# Reading a nanobody interface, mutant by mutant

The target is a DUF1311 domain-containing protein from Enterobacterales.

Target sequence: MGVWLTLLLCAPAHAASFNCGLAEQADERAICADPYLSEQDVRLATTYHRLREHLLMGGRAALQDEQEAWLRQRRQCGADRACLQQQYTVRQQALDALYRQHRQPE

Starting nanobody, numbered sequentially along the chain: QVQLVESGGGLVQPRGSLRLSCAASGFTIDINIMSWYRQAPGKEREMVSTIYGLSGVTNYSDSVKGRFTISRDNAKNTVYLHMNSLKPEDTAVYYCNAATGSDTPWGQGTQVTVSS

In silico complex, binder last:
Amino acid sequence: MGVWLTLLLCAPAHAASFNCGLAEQADERAICADPYLSEQDVRLATTYHRLREHLLMGGRAALQDEQEAWLRQRRQCGADRACLQQQYTVRQQALDALYRQHRQPE
Amino acid sequence: QVQLVESGGGLVQPRGSLRLSCAASGFTIDINIMSWYRQAPGKEREMVSTIYGLSGVTNYSDSVKGRFTISRDNAKNTVYLHMNSLKPEDTAVYYCNAATGSDTPWGQGTQVTVSS
């Protein structure tokens, strides 16, 4: 199977939206070690960045503050996989809801 | 400066109802993540419910889903927890929590006791 040759190209374990080589927090290490959590993290970050592109200065600041607040909540999960999965599921729903409501402020 | 003040706790009969309130000052709840946690004697503090400020999306722990409702009144800068069909297992100190861009303040808690 050609997949094993791809692994020989020494791609690190699943890459998240952050540098897994510098991950020191328990939640970050657990995300980097779990392909599903890493994929959810990339999806969330993609949604977050797309949403930022549709917001003006005040909306971007509020979104950034809420994202930082959410990261603090995620950190409280530590390495608990079920906790992390729930955090990503609900946060993705929250960002998707904002994205569907998005309008360029006039 | 930043404060969260819970109220509305008390003693209630099984299958009874209570409404908890969390009045916030020093920040606005409509752009922050507001949560209710609880801690029963001898147990770790656990999340009960969360409301995301920007979207209004809510989340509930499985143990309270369908019985509790989180809501807010942005004009009063107050978050509520409407607790219905209360069980003795819901006995705990209930804490209001905000996650903001800079910190994670906690209230002092309000006791809820459901008689057995």

Every structure and binding outcome here is computed rather than measured.

## Contacts across the CDR loops

I31F+S55A+S102R on the target: probably a large impairment. In the starting nanobody, our working design, CDR2's Ser55 rests against target Ala94 and Leu98, while Ile31 and Ser102 only graze target Glu66 and Arg72, respectively. The mutant cannot be placed reliably. Arg102 might repel Arg72, but no single mutation can be blamed.

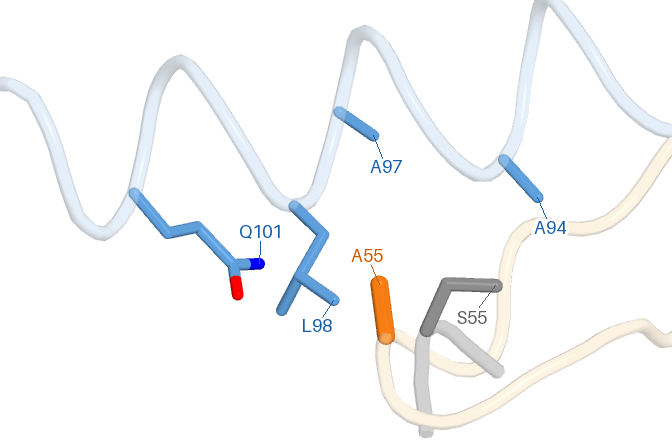
S55A near target Ala94, Ala97, Leu98 and Gln101, with the old side chain gray, the new one orange and target residues blue. Only one of the repeated predictions is pictured each time, with dashes for its possible hydrogen bonds; some don't hold up in repeat predictions, and the text doesn't count them.

The thing to know about T100S is that it is predicted to weaken the interaction. CDR3's Thr100 hydrogen-bonds to target Arg72 through its backbone. Serine keeps that backbone, yet the binding arrangement becomes uncertain, so threonine's branching may help shape this version of the loop. Thr100 stays.

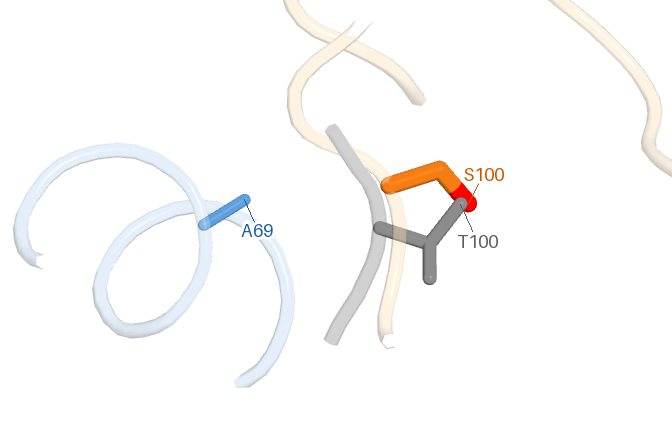
T100S beside target Ala69.

After Y52L, the predicted affinity is much lower. CDR2's Tyr52 lies against target Val90, Arg91 and Ala94, and with leucine no dependable complex emerges. Leucine is hydrophobic too, but probably cannot cover this helical surface as a broad aromatic ring does. Tyr52 stays.

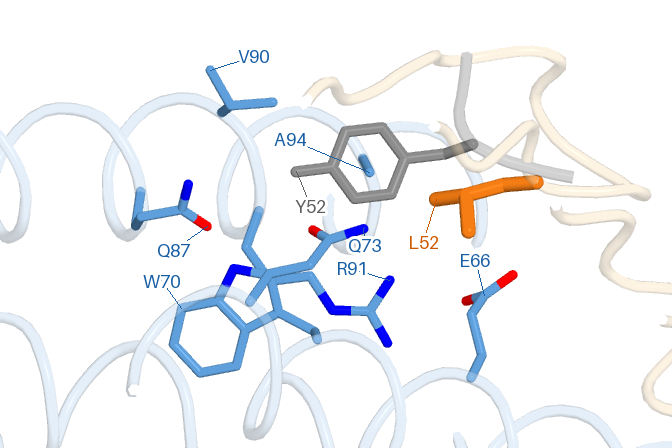
Y52L among target residues including Trp70, Val90, Arg91 and Ala94.

G101E is a predicted gain for binding. Glu101 keeps the backbone hydrogen bond that glycine makes to target Arg72 and adds contact with target Asp65. It also brings negative charge close to the target's acidic Asp65 and Glu68, normally a cost, which the added contact may outweigh. This mutant becomes the working design.

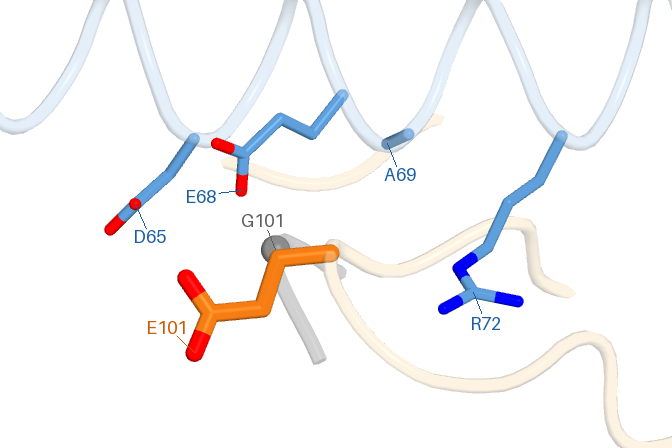
G101E near target Asp65, Glu68, Ala69 and Arg72.

T100S, now alongside Glu101: probably a large impairment. Thr100 again supplies a backbone hydrogen bond to target Arg72, and again the serine mutant finds no trustworthy placement. Glu101 does not appear to make up for the missing methyl group, and the working design is unchanged.

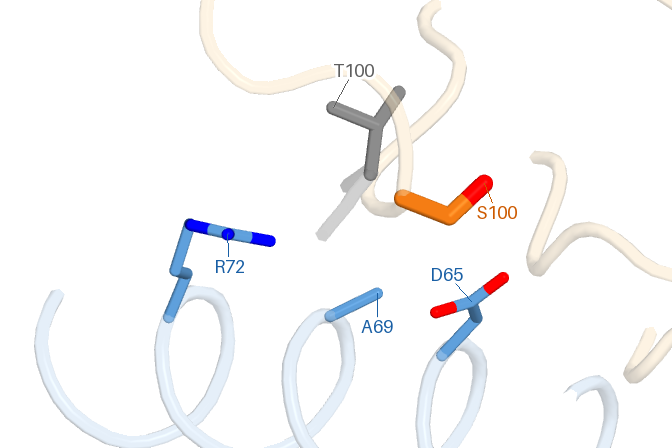
T100S near target Asp65, Ala69 and Arg72.

## CDR2 and the base of CDR3

L54M is expected to weaken the interaction. Leu54 nestles among target Ala62, Leu63, Glu66 and Leu98, with a backbone hydrogen bond to Glu66. Methionine retains all of this, so the contacts do not explain the loss. Its more flexible chain may fit this largely hydrophobic patch less snugly. Leu54 stays.

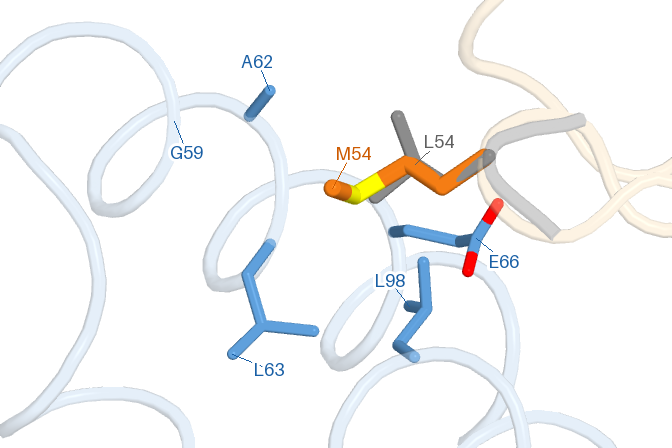
L54M among target Gly59, Ala62, Leu63, Glu66 and Leu98.

After Y52T, the computed affinity is much lower. In the current working design, Tyr52 touches target Trp70 as well as Val90, Arg91 and Ala94, whereas the threonine mutant has no well-defined position. With both leucine and threonine falling short, the ring's size and shape probably matter. Tyr52 is kept.

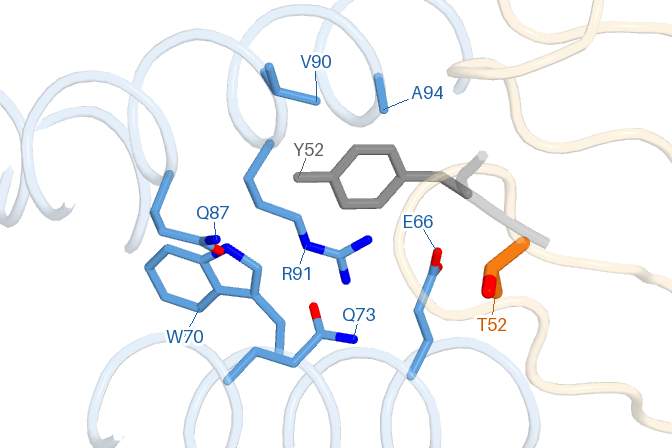
Y52T among target residues including Trp70, Val90, Arg91 and Ala94.

S55N+S102V+T104S is a large predicted loss for binding. It alters Ser55, against target Ala94 and Leu98, along with Ser102 and Thr104, which meet target Arg72 through a backbone hydrogen bond and close contact, respectively. The resulting complex is too uncertain to interpret. Either loop could be responsible, and none of the mutations is kept.

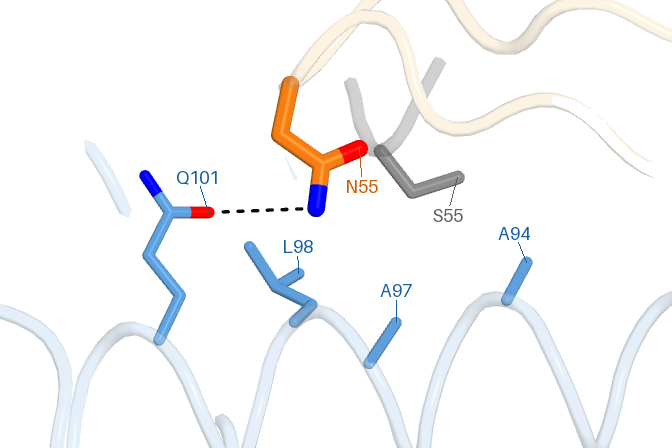
S55N near target Ala94, Ala97, Leu98 and Gln101.

N97G on the target: probably a large impairment. Asn97, at the base of CDR3, only brushes target Gln76, yet the glycine mutant cannot be positioned with confidence. So light a contact hardly explains the result. Glycine may instead loosen the loop's foundation. Asn97 stays.

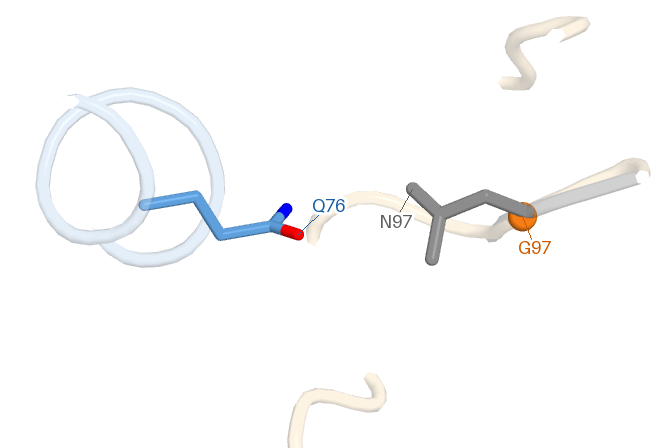
N97G near target Gln76, with the mutant laid onto the earlier design's pose.

## The CDR3 loop and CDR1

D30S+T100S+E101G is predicted to weaken the interaction. Binder position 30 has no lasting target contact with either residue. Ser100 and Gly101 only skim target Arg72, losing the backbone hydrogen bonds of their predecessors, and Glu101's contact with target Asp65 goes too. Elsewhere, Ser55 leaves target Leu98 and Thr104 leaves Arg72. This looser fit probably accounts for the decline, and the mutant is set aside.

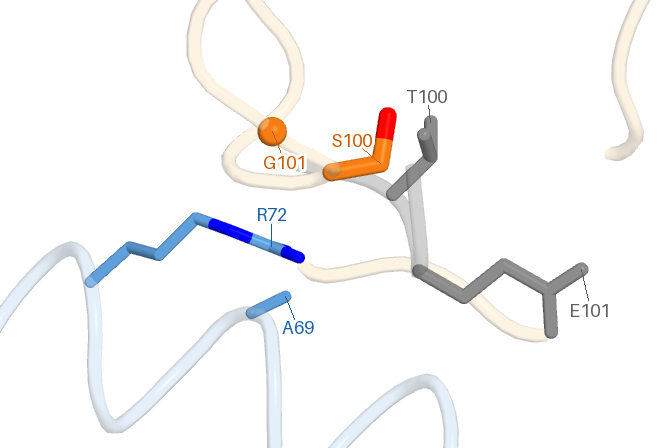
E101G and T100S near target Ala69 and Arg72, with the old binder laid onto the new pose.

After T100R+E101M+D103S, the modelled affinity is lower. Arg100 preserves the backbone hydrogen bond to target Arg72. Met101 removes the charge conflict with target Asp65 and Glu68, but only grazes them and loses its own bond to Arg72. Position 103 gives up a faint touch on Arg72, and Thr104 also loses contact there. Relieving repulsion seems insufficient when the loop's hold slackens, so the working design stands.

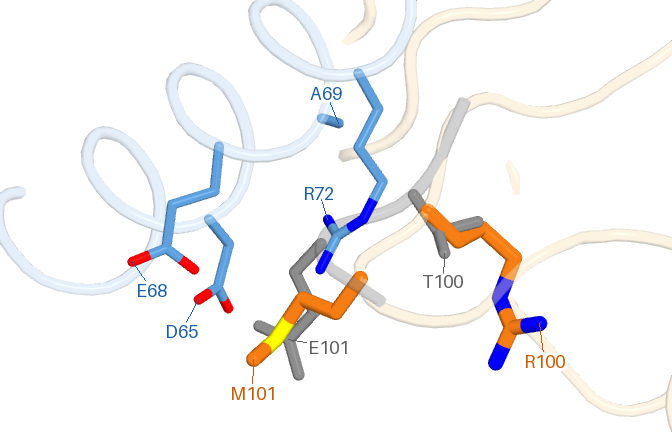
E101M and T100R near target Asp65, Glu68, Ala69 and Arg72.

I31P is predicted to be roughly binding-neutral. Isoleucine and proline at this CDR1 position both make only glancing contact with target Glu66. The site seems peripheral enough to tolerate proline's constrained backbone, but with no clear benefit, Ile31 stays.

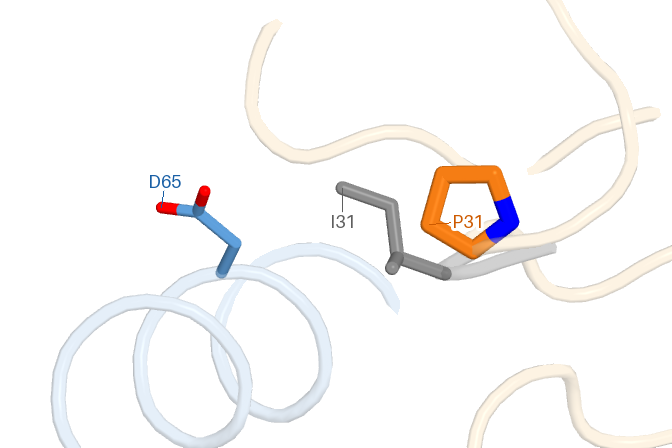
I31P beside target Asp65.

N32Y+T100S+E101G on the target: probably a large improvement. Tyr32 makes no persistent target contact, where asparagine brushed Glu66. Ser100 gives up the bond to target Arg72 and lightly touches Asp65 and Ala69. Gly101 keeps its backbone hydrogen bond to Arg72 and adds a backbone-to-backbone one with Asp65, without glutamate's charge conflict. Thr104 loses contact with Arg72, while framework Tyr37 now lies against target Gln76 and hydrogen-bonds to it.

The same two CDR3 mutations fared worse when paired with D30S, and T100S alone was unfavorable. This suggests that Tyr32 helps indirectly, perhaps by shaping the neighboring loop, although N32Y is never tested by itself. The whole mutant becomes the working design.

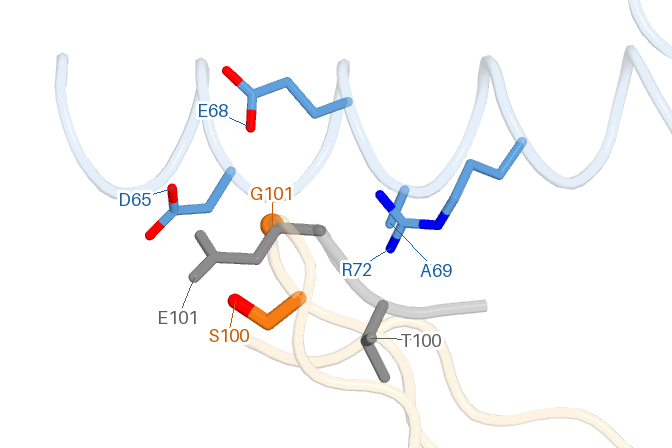
E101G and T100S near target Asp65, Glu68, Ala69 and Arg72.

## Close contacts with the target's helices

T50Y+S55Y+G101K is expected to weaken the interaction greatly. Thr50 skims target Gln73, Ser55 sits against target Ala94 and Leu98, and Gly101 bonds through its backbone to target Asp65 and Arg72. With larger side chains at all three, no credible binding arrangement appears. Crowding is plausible, though it cannot be traced to one site. The mutant is dropped.

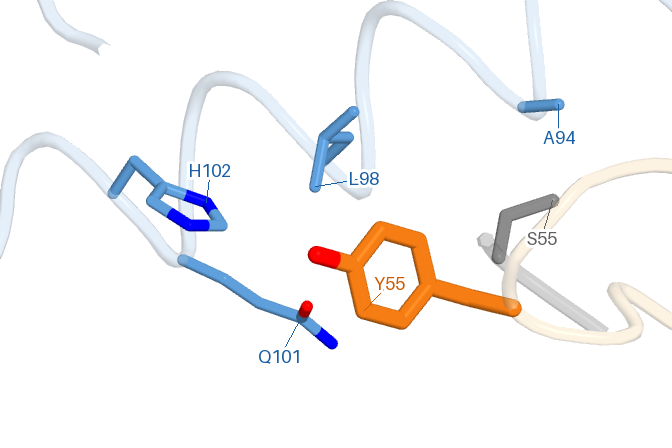
S55Y near target Ala94, Leu98, Gln101 and His102.

After I33V+S100G+G101A, the predicted affinity is much lower. The mutations shorten CDR1's Ile33, which rests on target Glu66, Ala69 and Trp70, remove Ser100's side chain near target Asp65 and Ala69, and add a methyl group at the hydrogen-bonding Gly101. The mutant's placement is unresolved, so its contacts cannot separate these effects. The working design is retained.

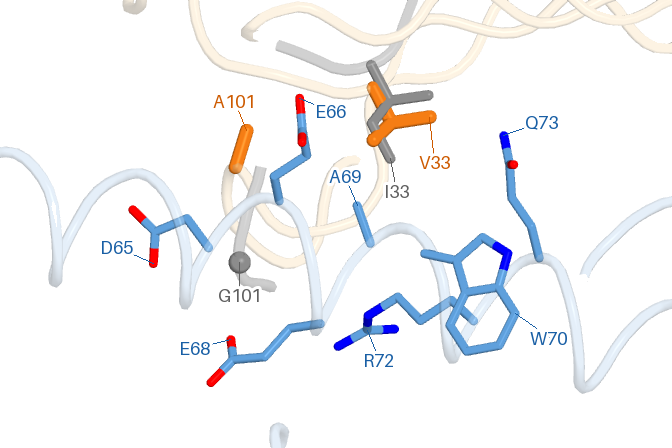
I33V and G101A near target residues including Asp65, Glu66, Ala69, Trp70 and Arg72.

I33V alone is a large predicted loss for binding, again without a reliable complex. Valine is just one carbon shorter, which suggests that isoleucine's full reach is needed against target Glu66, Ala69 and Trp70. This mutation could by itself account for the previous result, leaving S100G and G101A unjudged. Ile33 stays.

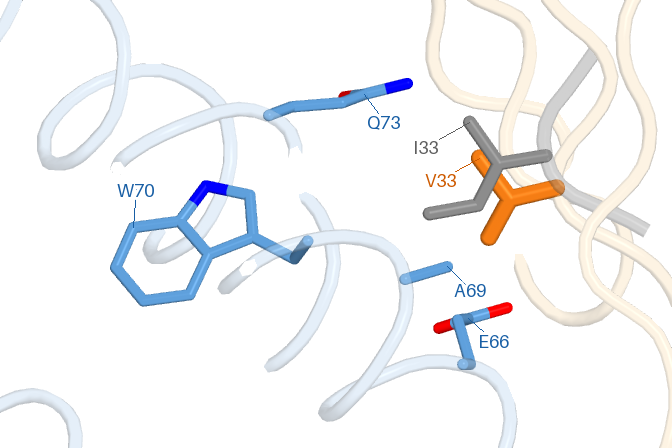
I33V among target Glu66, Ala69, Trp70 and Gln73.

## What this target wants from a binder

The best design overall is the starting nanobody with N32Y+T100S, position 101 having returned to glycine. It is predicted to bind far better than the start, with a confidently modelled interface.

Final sequence: QVQLVESGGGLVQPRGSLRLSCAASGFTIDIYIMSWYRQAPGKEREMVSTIYGLSGVTNYSDSVKGRFTISRDNAKNTVYLHMNSLKPEDTAVYYCNAASGSDTPWGQGTQVTVSS

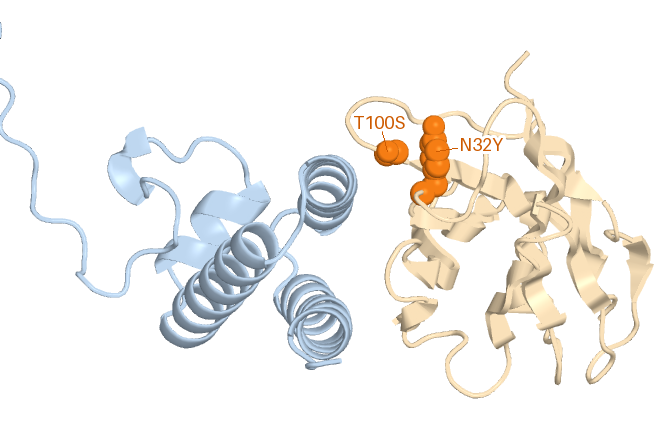
The whole final complex, with the target pale blue, the binder pale orange and side chains that differ from the start as orange spheres.

The predictions favor closely fitted hydrophobic side chains against the target's helices. These are the binder's Ile33 on Glu66, Ala69 and Trp70, its aromatic Tyr52 on Trp70, Arg91 and Ala94, and its Leu54 among Ala62, Leu63, Glu66 and Leu98. Binder Ser55 and Val57 extend this surface over target Ala94. Every mutant altering Ser55 fares much worse, though always with other mutations present.

Hydrogen bonds complete the modelled interface. The binder's polar Ser35, Tyr37 and Asn59 pair with target Gln73, Gln76 and Gln86, respectively, and the backbones of binder Gly53 and Leu54 engage target Glu66. In CDR3, the predictions favor a loop whose backbone at position 101 reaches target Asp65 and Arg72. Glutamate helps there in the starting loop, but the best combination is Gly101 with Ser100 and Tyr32.

The predictions argue against shrinking binder Ile33 or Tyr52, replacing Leu54 with methionine, stripping Asn97 to glycine, or introducing Ser100 without Tyr32. Keep the fitted core, and judge CDR3 mutations in combination, since the residues around them can reverse their predicted effect.